Substitutions in a nanobody directed at a FabA-like domain protein

The binder covers a surface made mostly of β-strands, with adjoining loops, on a FabA-like domain protein from Bacteroidales. The binder is a nanobody (VHH) of 117 residues. All structures here are modeled, and every effect on binding is a prediction rather than a measurement.

Target sequence, possibly one domain of the protein: MWLKDKYYKVLARHVSEGCTVFRIALLPDCEVYRGHFPGKPVCPGAFNIQMVKECAMEVSGKALCIRTIKQCRLTAVVSPCTCAELDVAVSLSPVEDGLEVRARVADGEQVYMEYKGLMTVV

Starting nanobody: QVQLVESGGGLVQPGGSLRLSCAASRSIRNFYLAGWYRQAPGKERESVASHYLSGRTKYADSVKGRFTISRDNAKNTVYLQMNSLKPEDTAVYYCTTGRNAFAPLSWGQGTQVTVSS

In silico complex, binder last:
Amino acid sequence: MWLKDKYYKVLARHVSEGCTVFRIALLPDCEVYRGHFPGKPVCPGAFNIQMVKECAMEVSGKALCIRTIKQCRLTAVVSPCTCAELDVAVSLSPVEDGLEVRARVADGEQVYMEYKGLMTVV
Amino acid sequence: QVQLVESGGGLVQPGGSLRLSCAASRSIRNFYLAGWYRQAPGKERESVASHYLSGRTKYADSVKGRFTISRDNAKNTVYLQMNSLKPEDTAVYYCTTGRNAFAPLSWGQGTQVTVSS
């Protein structure tokens, strides 16, 4: 896990019908904010994609590699200064060559990222 | 599929209270979300209250401190306790559930709440 406990911290995990939801805290002291952006921390989309992969690895119990990103919609800007906690919902479906992963990064009705893609076992 | 039936609506004076109930046709114990929306005449439907599987709740600013959402998983029922009611709370109230974070919301038929001044 590259970002766990550096960029985000897992506060709780809940299993619903057809998905797992991680409640996470964004860590405002993460070094990425020195460059993205000085004085104005903004969560990078690439870091949120990596966070989704790490949550998928927690759910599956497997090391995963992103093979294809079918959809990644950044629907709003998120910052640790404006949103301290997020839900990362992850749904995994077995497919011929790995796992189809759907994910949603949100806080209540405010959606920040929608993701769909293929990950393979490393 | 879940079917949702609301009850408990009616006419109430300003400052009064009502408790709405939403009976689900099956277990909603592991549903990601249960919630209430409302729609006043000529207005867009709006989220009023949400209760997540985690136990976390969210409320529209206009109802914070006055409304409380809860679930009773043993009874497969979602409640909305509405206190200190105002004329602007007059609307049809809809119960909703989301089986998971990706599925469309399921909706009840609605119950009318009227707060007369």
């Amino acid at each position: 896990m590259w970002l766990k406990d550096k960029y985000y911290k897992v506060l709780a995990r809940h299993v619903s019908e057809g998905c797992t939801v991680f409640r996470i805290a964004l860590l405002p002291d993460c070094e990425v904010y020195r460059g993205h952006f000085p004085g104005k921390p903004v969560c990078p989309g690439a870091f949120n994609i990596q966070m989704v992969k790490e949550c998928a690895m927690e759910v599956s119990g497997k090391a995963l590699c992103i093979r294809t990103i079918k959809q990644c919609r950044l629907t709003a800007v998120v910052s640790p200064c404006t949103c301290a906690e997020l839900d990362v919902a992850v749904s995994l479906s077995p497919v011929e060559d790995g796992l189809e992963v759907r994910a949603r990064v949100a806080d209540g009705e405010q959606v920040y990222m929608e993701y769909k893609g293929l990950m393979t076992v490393v | 599929q879940v079917q949702l039936v609301e009850s408990g609506g009616g006419l109430v004076q300003p400052g009064g209270s009502l408790r709405l109930s939403c009976a689900a046709s099956r277990s909603i114990r592991n549903f990601y979300l249960a919630g209430w929306y409302r729609q006043a005449p000529g207005k867009e439907r709006e989220s009023v209250a949400s209760h997540y599987l985690s136990g976390r709740t969210k409320y529209a600013d206009s109802v914070k401190g006055r409304f409380t959402i809860s679930r009773d998983n043993a009874k497969n029922t979602v409640y909305l306790q509405m206190n200190s009611l105002k004329p602007e709370d007059t609307a049809v109230y809809y119960c909703t559930t989301g089986r998971n974070a990706f599925a469309p919301l399921s909706w009840g038929q609605g119950t009318q709440v009227t707060v007369s001044s």

Numbering is sequential along each chain and follows no antibody scheme. Initially, CDR1 lies against target Glu17 and Val21, and CDR2 reaches from target His14 to Arg23, Asp87 and Asp107. CDR3 runs from target Glu17 across the strands to Arg104, while the framework meets target Glu109. Each round modifies the baseline, the best design so far.

Checked in silico, p.Phe31Tyr in CDR1 looks like a downgrade. Both rings rest against target Glu17, and the added hydroxyl gains no hydrogen bond. The contacts do not explain the decline, and Phe31 stays.

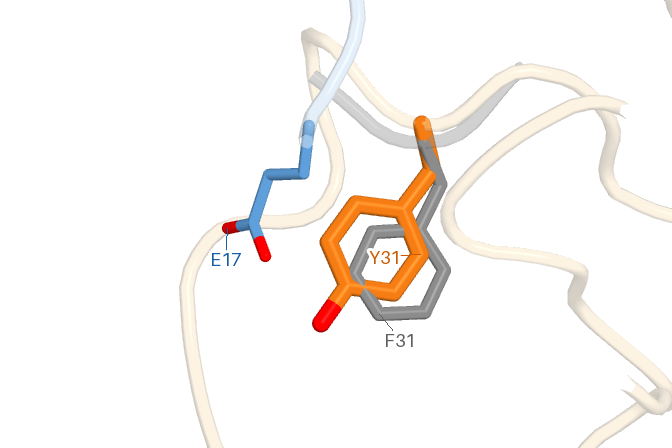
Binder p.Phe31Tyr beside target Glu17, with the old side chain gray, the new one orange and target residues blue. In every panel, a dashed line is a polar contact in that particular model; the text counts only contacts that most of the models share.

For the CDR3 variant p.Arg99Asn/p.Phe102Thr, predicted affinity falls sharply. In the baseline, binder Arg99 lies against target Glu17, and binder Phe102 covers a patch formed by target Cys19, Ala89, Val90, Ser91, Arg102, Ala103 and Arg104. Neither replacement can be placed reliably. Losing the broad ring is a plausible cause, but this round cannot separate the substitutions, and both are dropped.

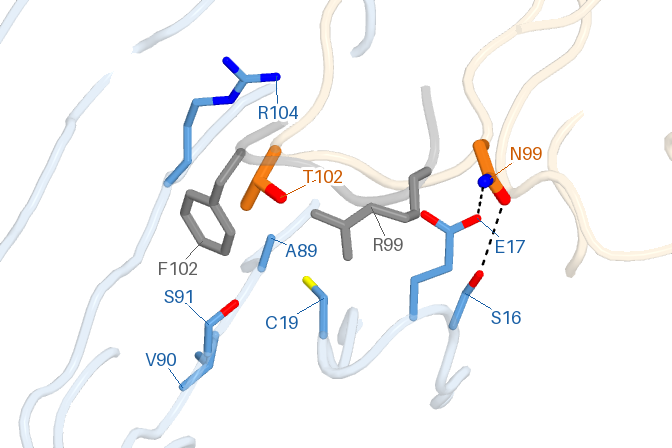
Binder p.Arg99Asn/p.Phe102Thr with target Ser16, Glu17, Cys19, Ala89, Val90, Ser91 and Arg104.

Computationally, the binder carrying p.Leu53Gln in CDR2 binds comparably to the baseline. Leucine contacts target His14 and Ser16, whereas glutamine keeps His14 and hydrogen-bonds to the target Val15 backbone. Binder Tyr52 also loses contact with target Gly108. The new bond may simply offset the lost packing, and Leu53 is retained.

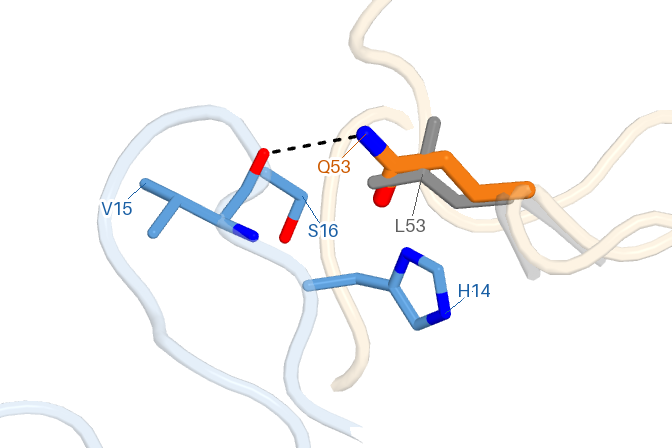
Binder p.Leu53Gln with target His14, Val15 and Ser16.

Modeling p.Tyr32Lys in CDR1 indicates a large downgrade. The tyrosine ring sits on target Val21, while the lysine variant has no dependable bound arrangement. A flexible, charged side chain is probably a poor cover for a nonpolar valine. The baseline stands.

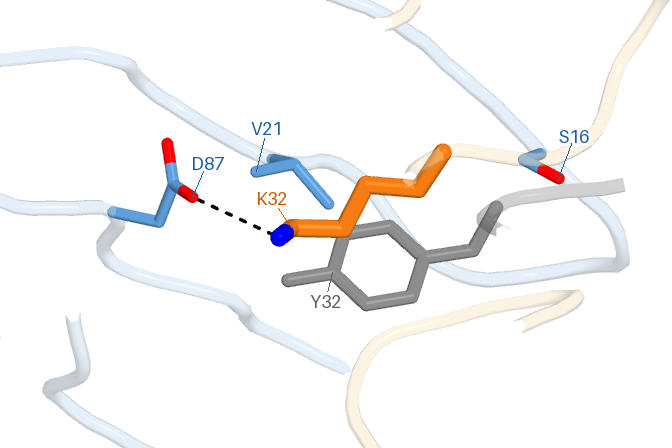
Binder p.Tyr32Lys with target Ser16, Val21 and Asp87.

For p.Phe102Tyr, computed affinity declines steeply, and the substitution is rejected. The phenylalanine's broad contact around target Cys19 and Ala89 gives way to an uncertain placement. Only a hydroxyl is added, which suggests that the patch has little tolerance for extra length or polarity at the ring tip.

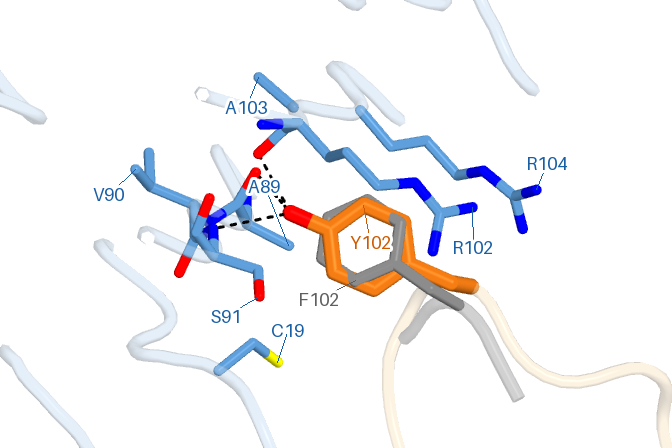
Binder p.Phe102Tyr with target Cys19, Ala89 to Ser91 and Arg102 to Arg104.

The binder carrying p.Phe102Ile is predicted to bind much less favorably than the baseline. Again, the model cannot settle on a position. Isoleucine is nonpolar but shorter and branched near the backbone, so hydrophobicity alone seems insufficient to replace the flat ring. Binder Phe102 stays.

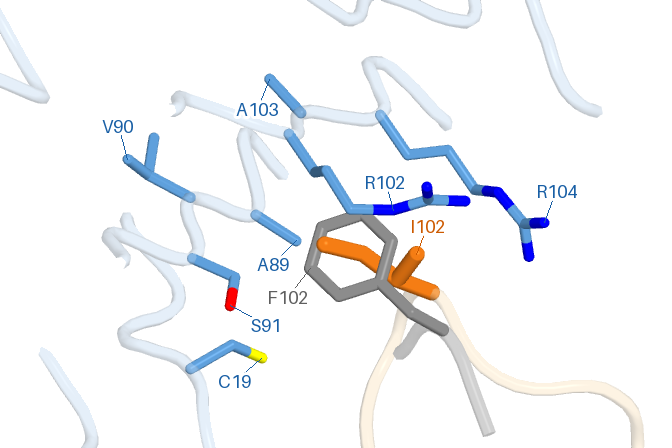
Binder p.Phe102Ile with target Cys19, Ala89 to Ser91 and Arg102 to Arg104.

In silico, p.Arg99Tyr looks neutral. Arginine lies against target Glu17 without forming a salt bridge, and tyrosine only grazes target Ser16 and Glu17. The positive charge apparently contributes little here. The baseline is unchanged.

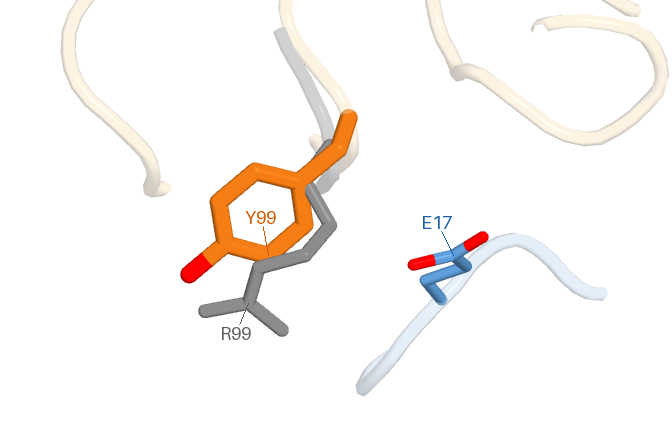
Binder p.Arg99Tyr beside target Glu17.

For p.Leu53Ile, predicted affinity improves. Isoleucine contacts target His14 and Ser16 just as leucine does, while neighboring binder Ser54 loses its contact with His14. The contacts do not account for the gain, although β-branching may help hold CDR2 in a suitable shape. This variant becomes the baseline.

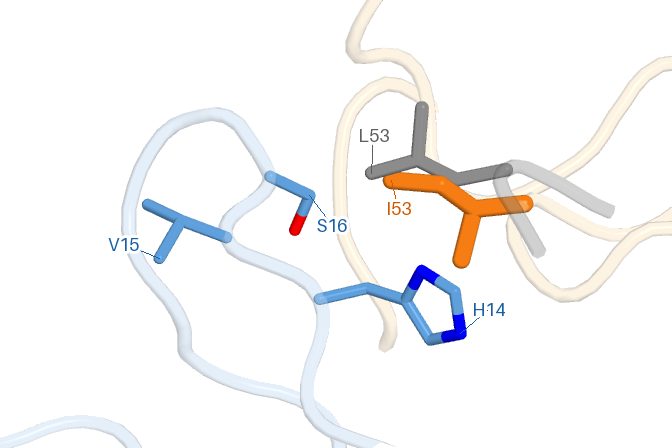
Binder p.Leu53Ile with target His14, Val15 and Ser16.

Computationally, the binder carrying p.Tyr32Phe binds about as well as the baseline. Either ring rests on target Val21. Taken with the lysine result, this suggests that the ring matters and the hydroxyl is dispensable. Tyr32 is kept.

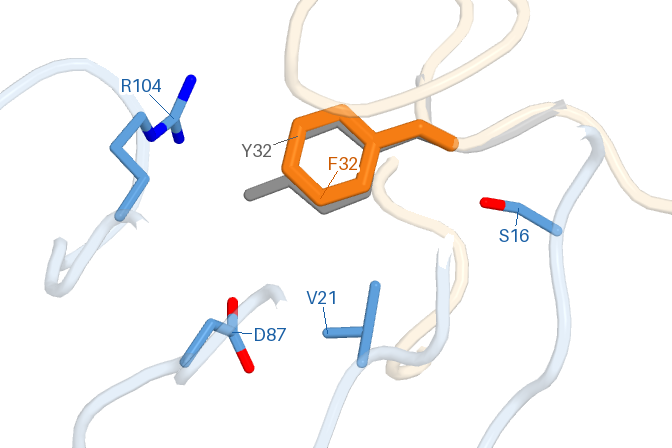
Binder p.Tyr32Phe with target Ser16, Val21, Asp87 and Arg104.

Checked by modeling, p.Arg99Val/p.Leu105Lys in CDR3 looks like an upgrade. In this baseline, Arg99 only brushes target Ser16 and Glu17, and Leu105 has no stable target contact. Valine settles against Glu17, and lysine forms a salt bridge with target Glu109. Binder Tyr37 and Ser54 gain hydrogen bonds to target Glu109 and Asp87, respectively, and binder Lys58 gains packing against target Asp107. Binder Phe31 loses its contact with Glu17, and binder Ser47 its bond to Glu109.

A compact side chain by one loop and a complementary charge by the other could both help, but neither is tested alone. Both enter the baseline.

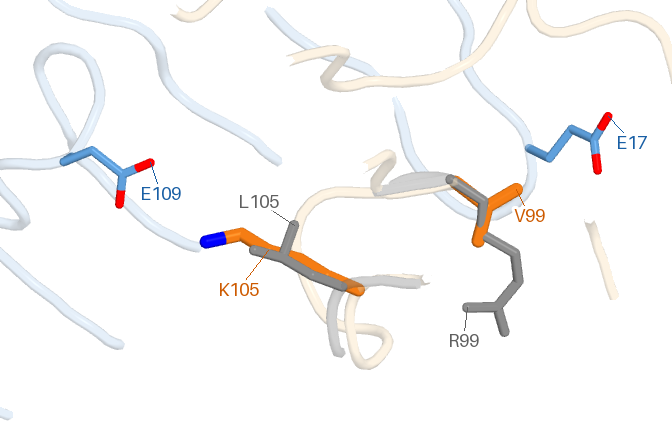
Binder p.Arg99Val/p.Leu105Lys with target Glu17 and Glu109.

For p.Ala101Gly in CDR3, modeled affinity drops sharply. Its backbone hydrogen bond to target Arg104 survives, and binder Asn30 and Val99 gain backbone bonds to target Ser16. However, binder Tyr52 loses its bond to the target Glu109 backbone, Ile53 its contact with target Ser16, and Ser54 its bond to target Asp87. Removing the methyl group may loosen CDR3 and let the nanobody shift. Ala101 stays.

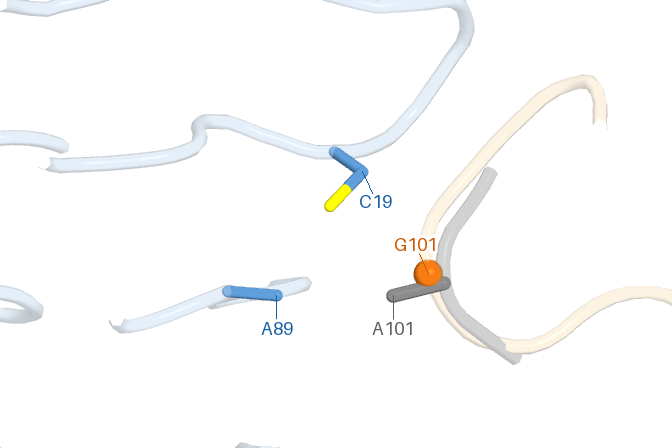
Binder p.Ala101Gly with target Cys19 and Ala89.

The binder carrying p.Ser54Thr/p.Phe102Leu is computed to bind less favorably than the baseline. In CDR2, Ser54 contacts target Arg23 and hydrogen-bonds to it and to target Asp87, whereas threonine rests on target His14 instead. Leucine keeps much of the phenylalanine's patch but misses target Ala89 and Val90. Binder Tyr32 gains a bond to Asp87, while binder Tyr52, Ile53 and Lys58 lose interactions. Either substitution could contribute, and neither is kept.

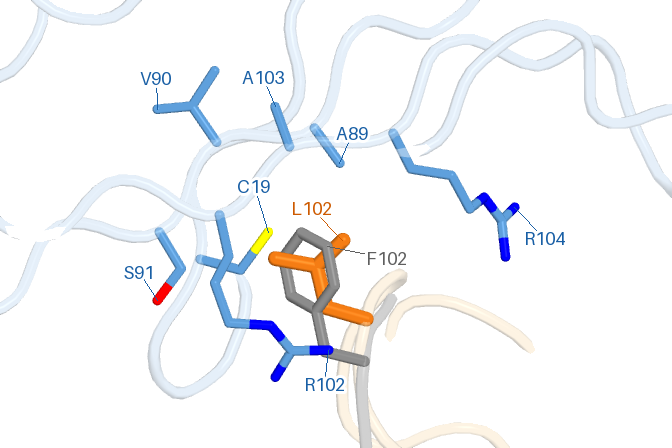
Binder p.Phe102Leu with target Cys19, Ala89 to Ser91 and Arg102 to Arg104.

In silico, p.Ala101Gly/p.Phe102Leu looks like a downgrade. Glycine preserves the backbone bond to target Arg104, and leucine covers the patch except for target Val90. Binder Tyr32 engages target Asp87 as binder Ser54 lets go of it, Ile53 leaves target Val21, and Tyr52 loses its bond to target Glu109. The decline is milder than with glycine alone, so the effects do not appear additive. The baseline stands.

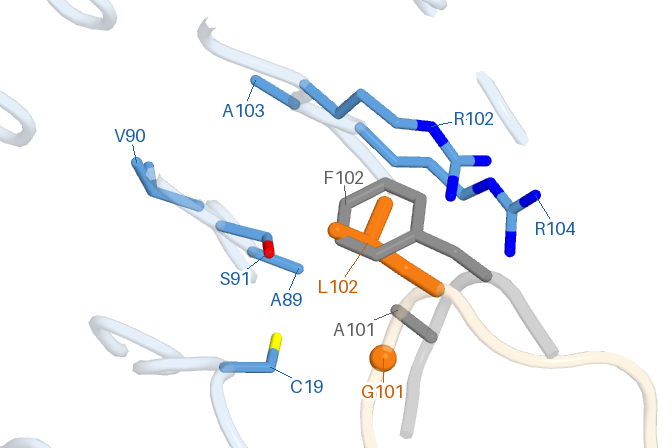
Binder p.Ala101Gly/p.Phe102Leu with target Cys19, Ala89 to Ser91 and Arg102 to Arg104.

For p.Arg56Ser in CDR2, predicted affinity rises. The arginine forms salt bridges with target Asp87 and Asp107 and hydrogen-bonds to the target Glu85 backbone, but it also presses against the like-charged target Arg23. Serine gives up these interactions and only skims Arg23 and Asp107. Relief from repulsion and crowding may outweigh the lost bridges, even though binder Lys58 now lies near Arg23. Ser56 joins the baseline.

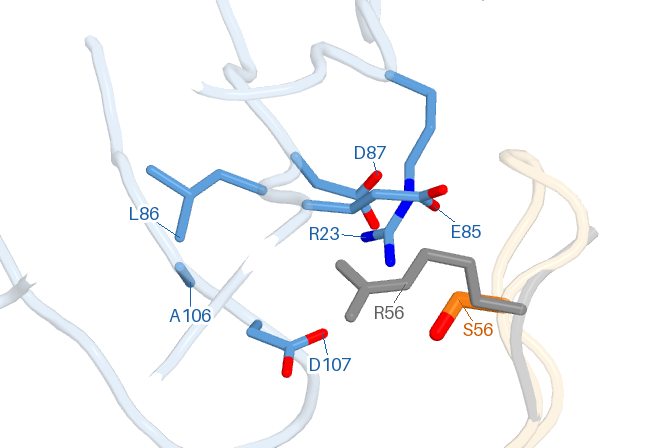
Binder p.Arg56Ser with target Arg23, Glu85 to Asp87, Ala106 and Asp107.

Computationally, the binder carrying p.Phe102Arg binds far less favorably than the baseline. The phenylalanine here covers target Cys19, Ala89, Ser91, Arg102 and Ala103. The new arginine touches only the target's own Arg102, bringing positive charges together, and binder Asn100 loses contact with target Cys19. Repulsion and lost nonpolar packing probably both contribute, and the substitution is dropped.

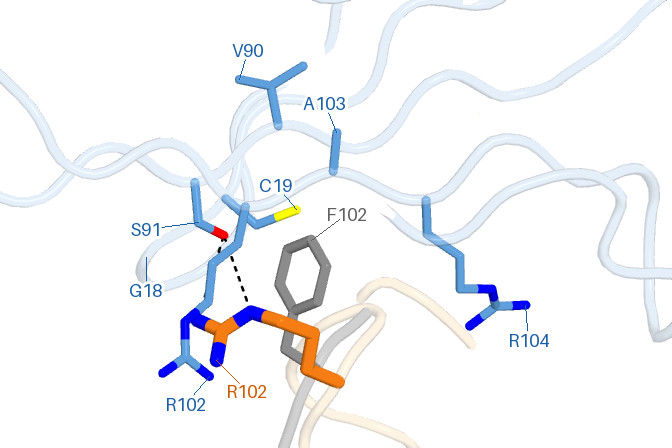
Binder p.Phe102Arg with target Gly18, Cys19, Val90, Ser91 and Arg102 to Arg104.

Modeled alone, p.Phe102Leu looks like a downgrade. Leucine loses target Ala89 but adds contact with target Arg104 and a backbone bond to target Arg102. Binder Tyr32 again replaces Ser54 at target Asp87, and binder Lys105 regains its bridge to target Glu109, while Ile53 and Ser54 lose packing against target Val21 and Arg23. Leucine seems to fill the site only partly, perhaps shifting CDR2 as a result. Binder Phe102 remains.

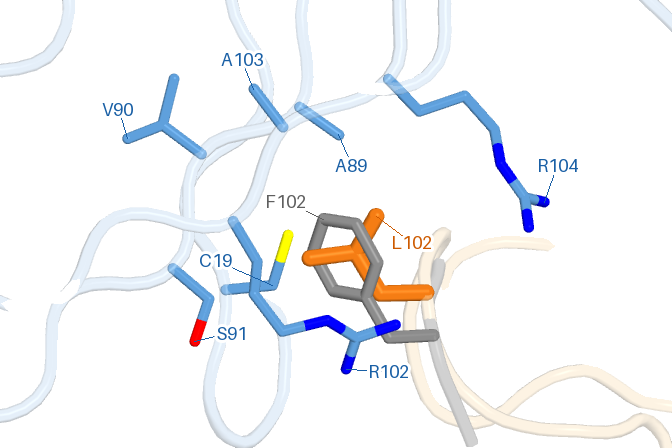
Binder p.Phe102Leu with target Cys19, Ala89 to Ser91 and Arg102 to Arg104.

For p.Ala101Gly, now on the Ser56 baseline, computed affinity declines, though less steeply than before. The backbone bond to target Arg104 persists and no other contact changes, so the contacts offer no explanation. Greater loop flexibility would fit both glycine-only results. Ala101 is retained.

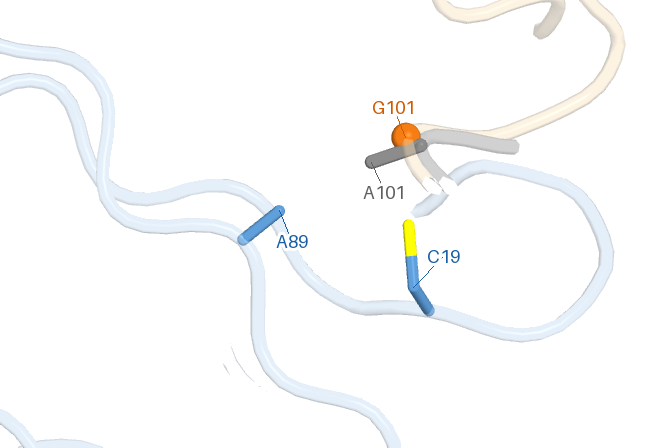
Binder p.Ala101Gly with target Cys19 and Ala89.

The binder carrying p.Phe102Tyr on this baseline is predicted to bind much less favorably. Tyrosine hydrogen-bonds to the backbone of target Ala89 and Arg102, but loses the ring's packing against target Cys19, Ala89 and Ser91. Binder Asn100 also leaves Cys19. The new bonds apparently cannot compensate for a poorly seated ring, and the baseline stands.

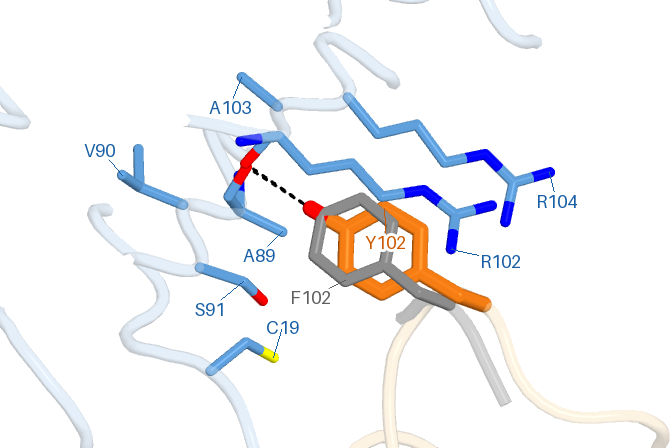
Binder p.Phe102Tyr with target Cys19, Ala89 to Ser91 and Arg102 to Arg104.

The best design overall is p.Leu53Ile/p.Arg56Ser/p.Arg99Val/p.Leu105Lys. It is predicted to bind far better than the starting nanobody, and its interface is modeled with confidence.

Final nanobody: QVQLVESGGGLVQPGGSLRLSCAASRSIRNFYLAGWYRQAPGKERESVASHYISGSTKYADSVKGRFTISRDNAKNTVYLQMNSLKPEDTAVYYCTTGVNAFAPKSWGQGTQVTVSS

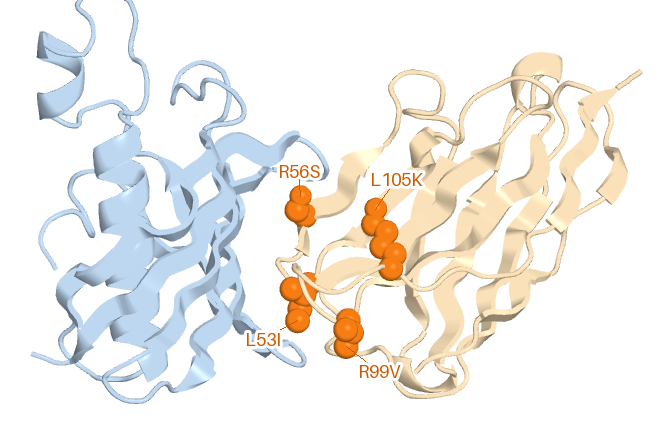
The final complex, with the target pale blue, the binder pale orange and side chains that differ from the start as orange spheres.

On this target, the predictions favor a flat, nonpolar ring at binder position 102, over target Cys19, Ala89, Ser91, Arg102 and Ala103. Phenylalanine leads every alternative tried, with leucine the least damaging. Next to it, they favor alanine at binder position 101, whose backbone bonds to target Arg104. They also favor an aromatic ring at binder position 32 over target Val21, isoleucine at 53 against target His14, Ser16 and Val21, and a small, uncharged residue at 56 near target Arg23. Binder Val99 and Lys105 are supported only as a pair, and the lysine's salt bridge is absent from the final model.

Other contacts in that model are not tested individually. Binder Arg26 and Lys58 form salt bridges with target Glu17 and Asp107, and binder Tyr52 rests on target Gly108. Hydrogen bonds link binder Tyr37 and Ser47 to target Glu109, Ser54 to target Asp87, and Asn100 to the target Glu17 backbone.

In the binder, the predictions disfavor polar, charged or β-branched side chains at 102, glycine at 101, lysine at 32, tyrosine at 31 and arginine at 56. They favor preserving close nonpolar fit, and reward added hydrogen bonds or salt bridges poorly when these come with lost packing or a neighboring like charge.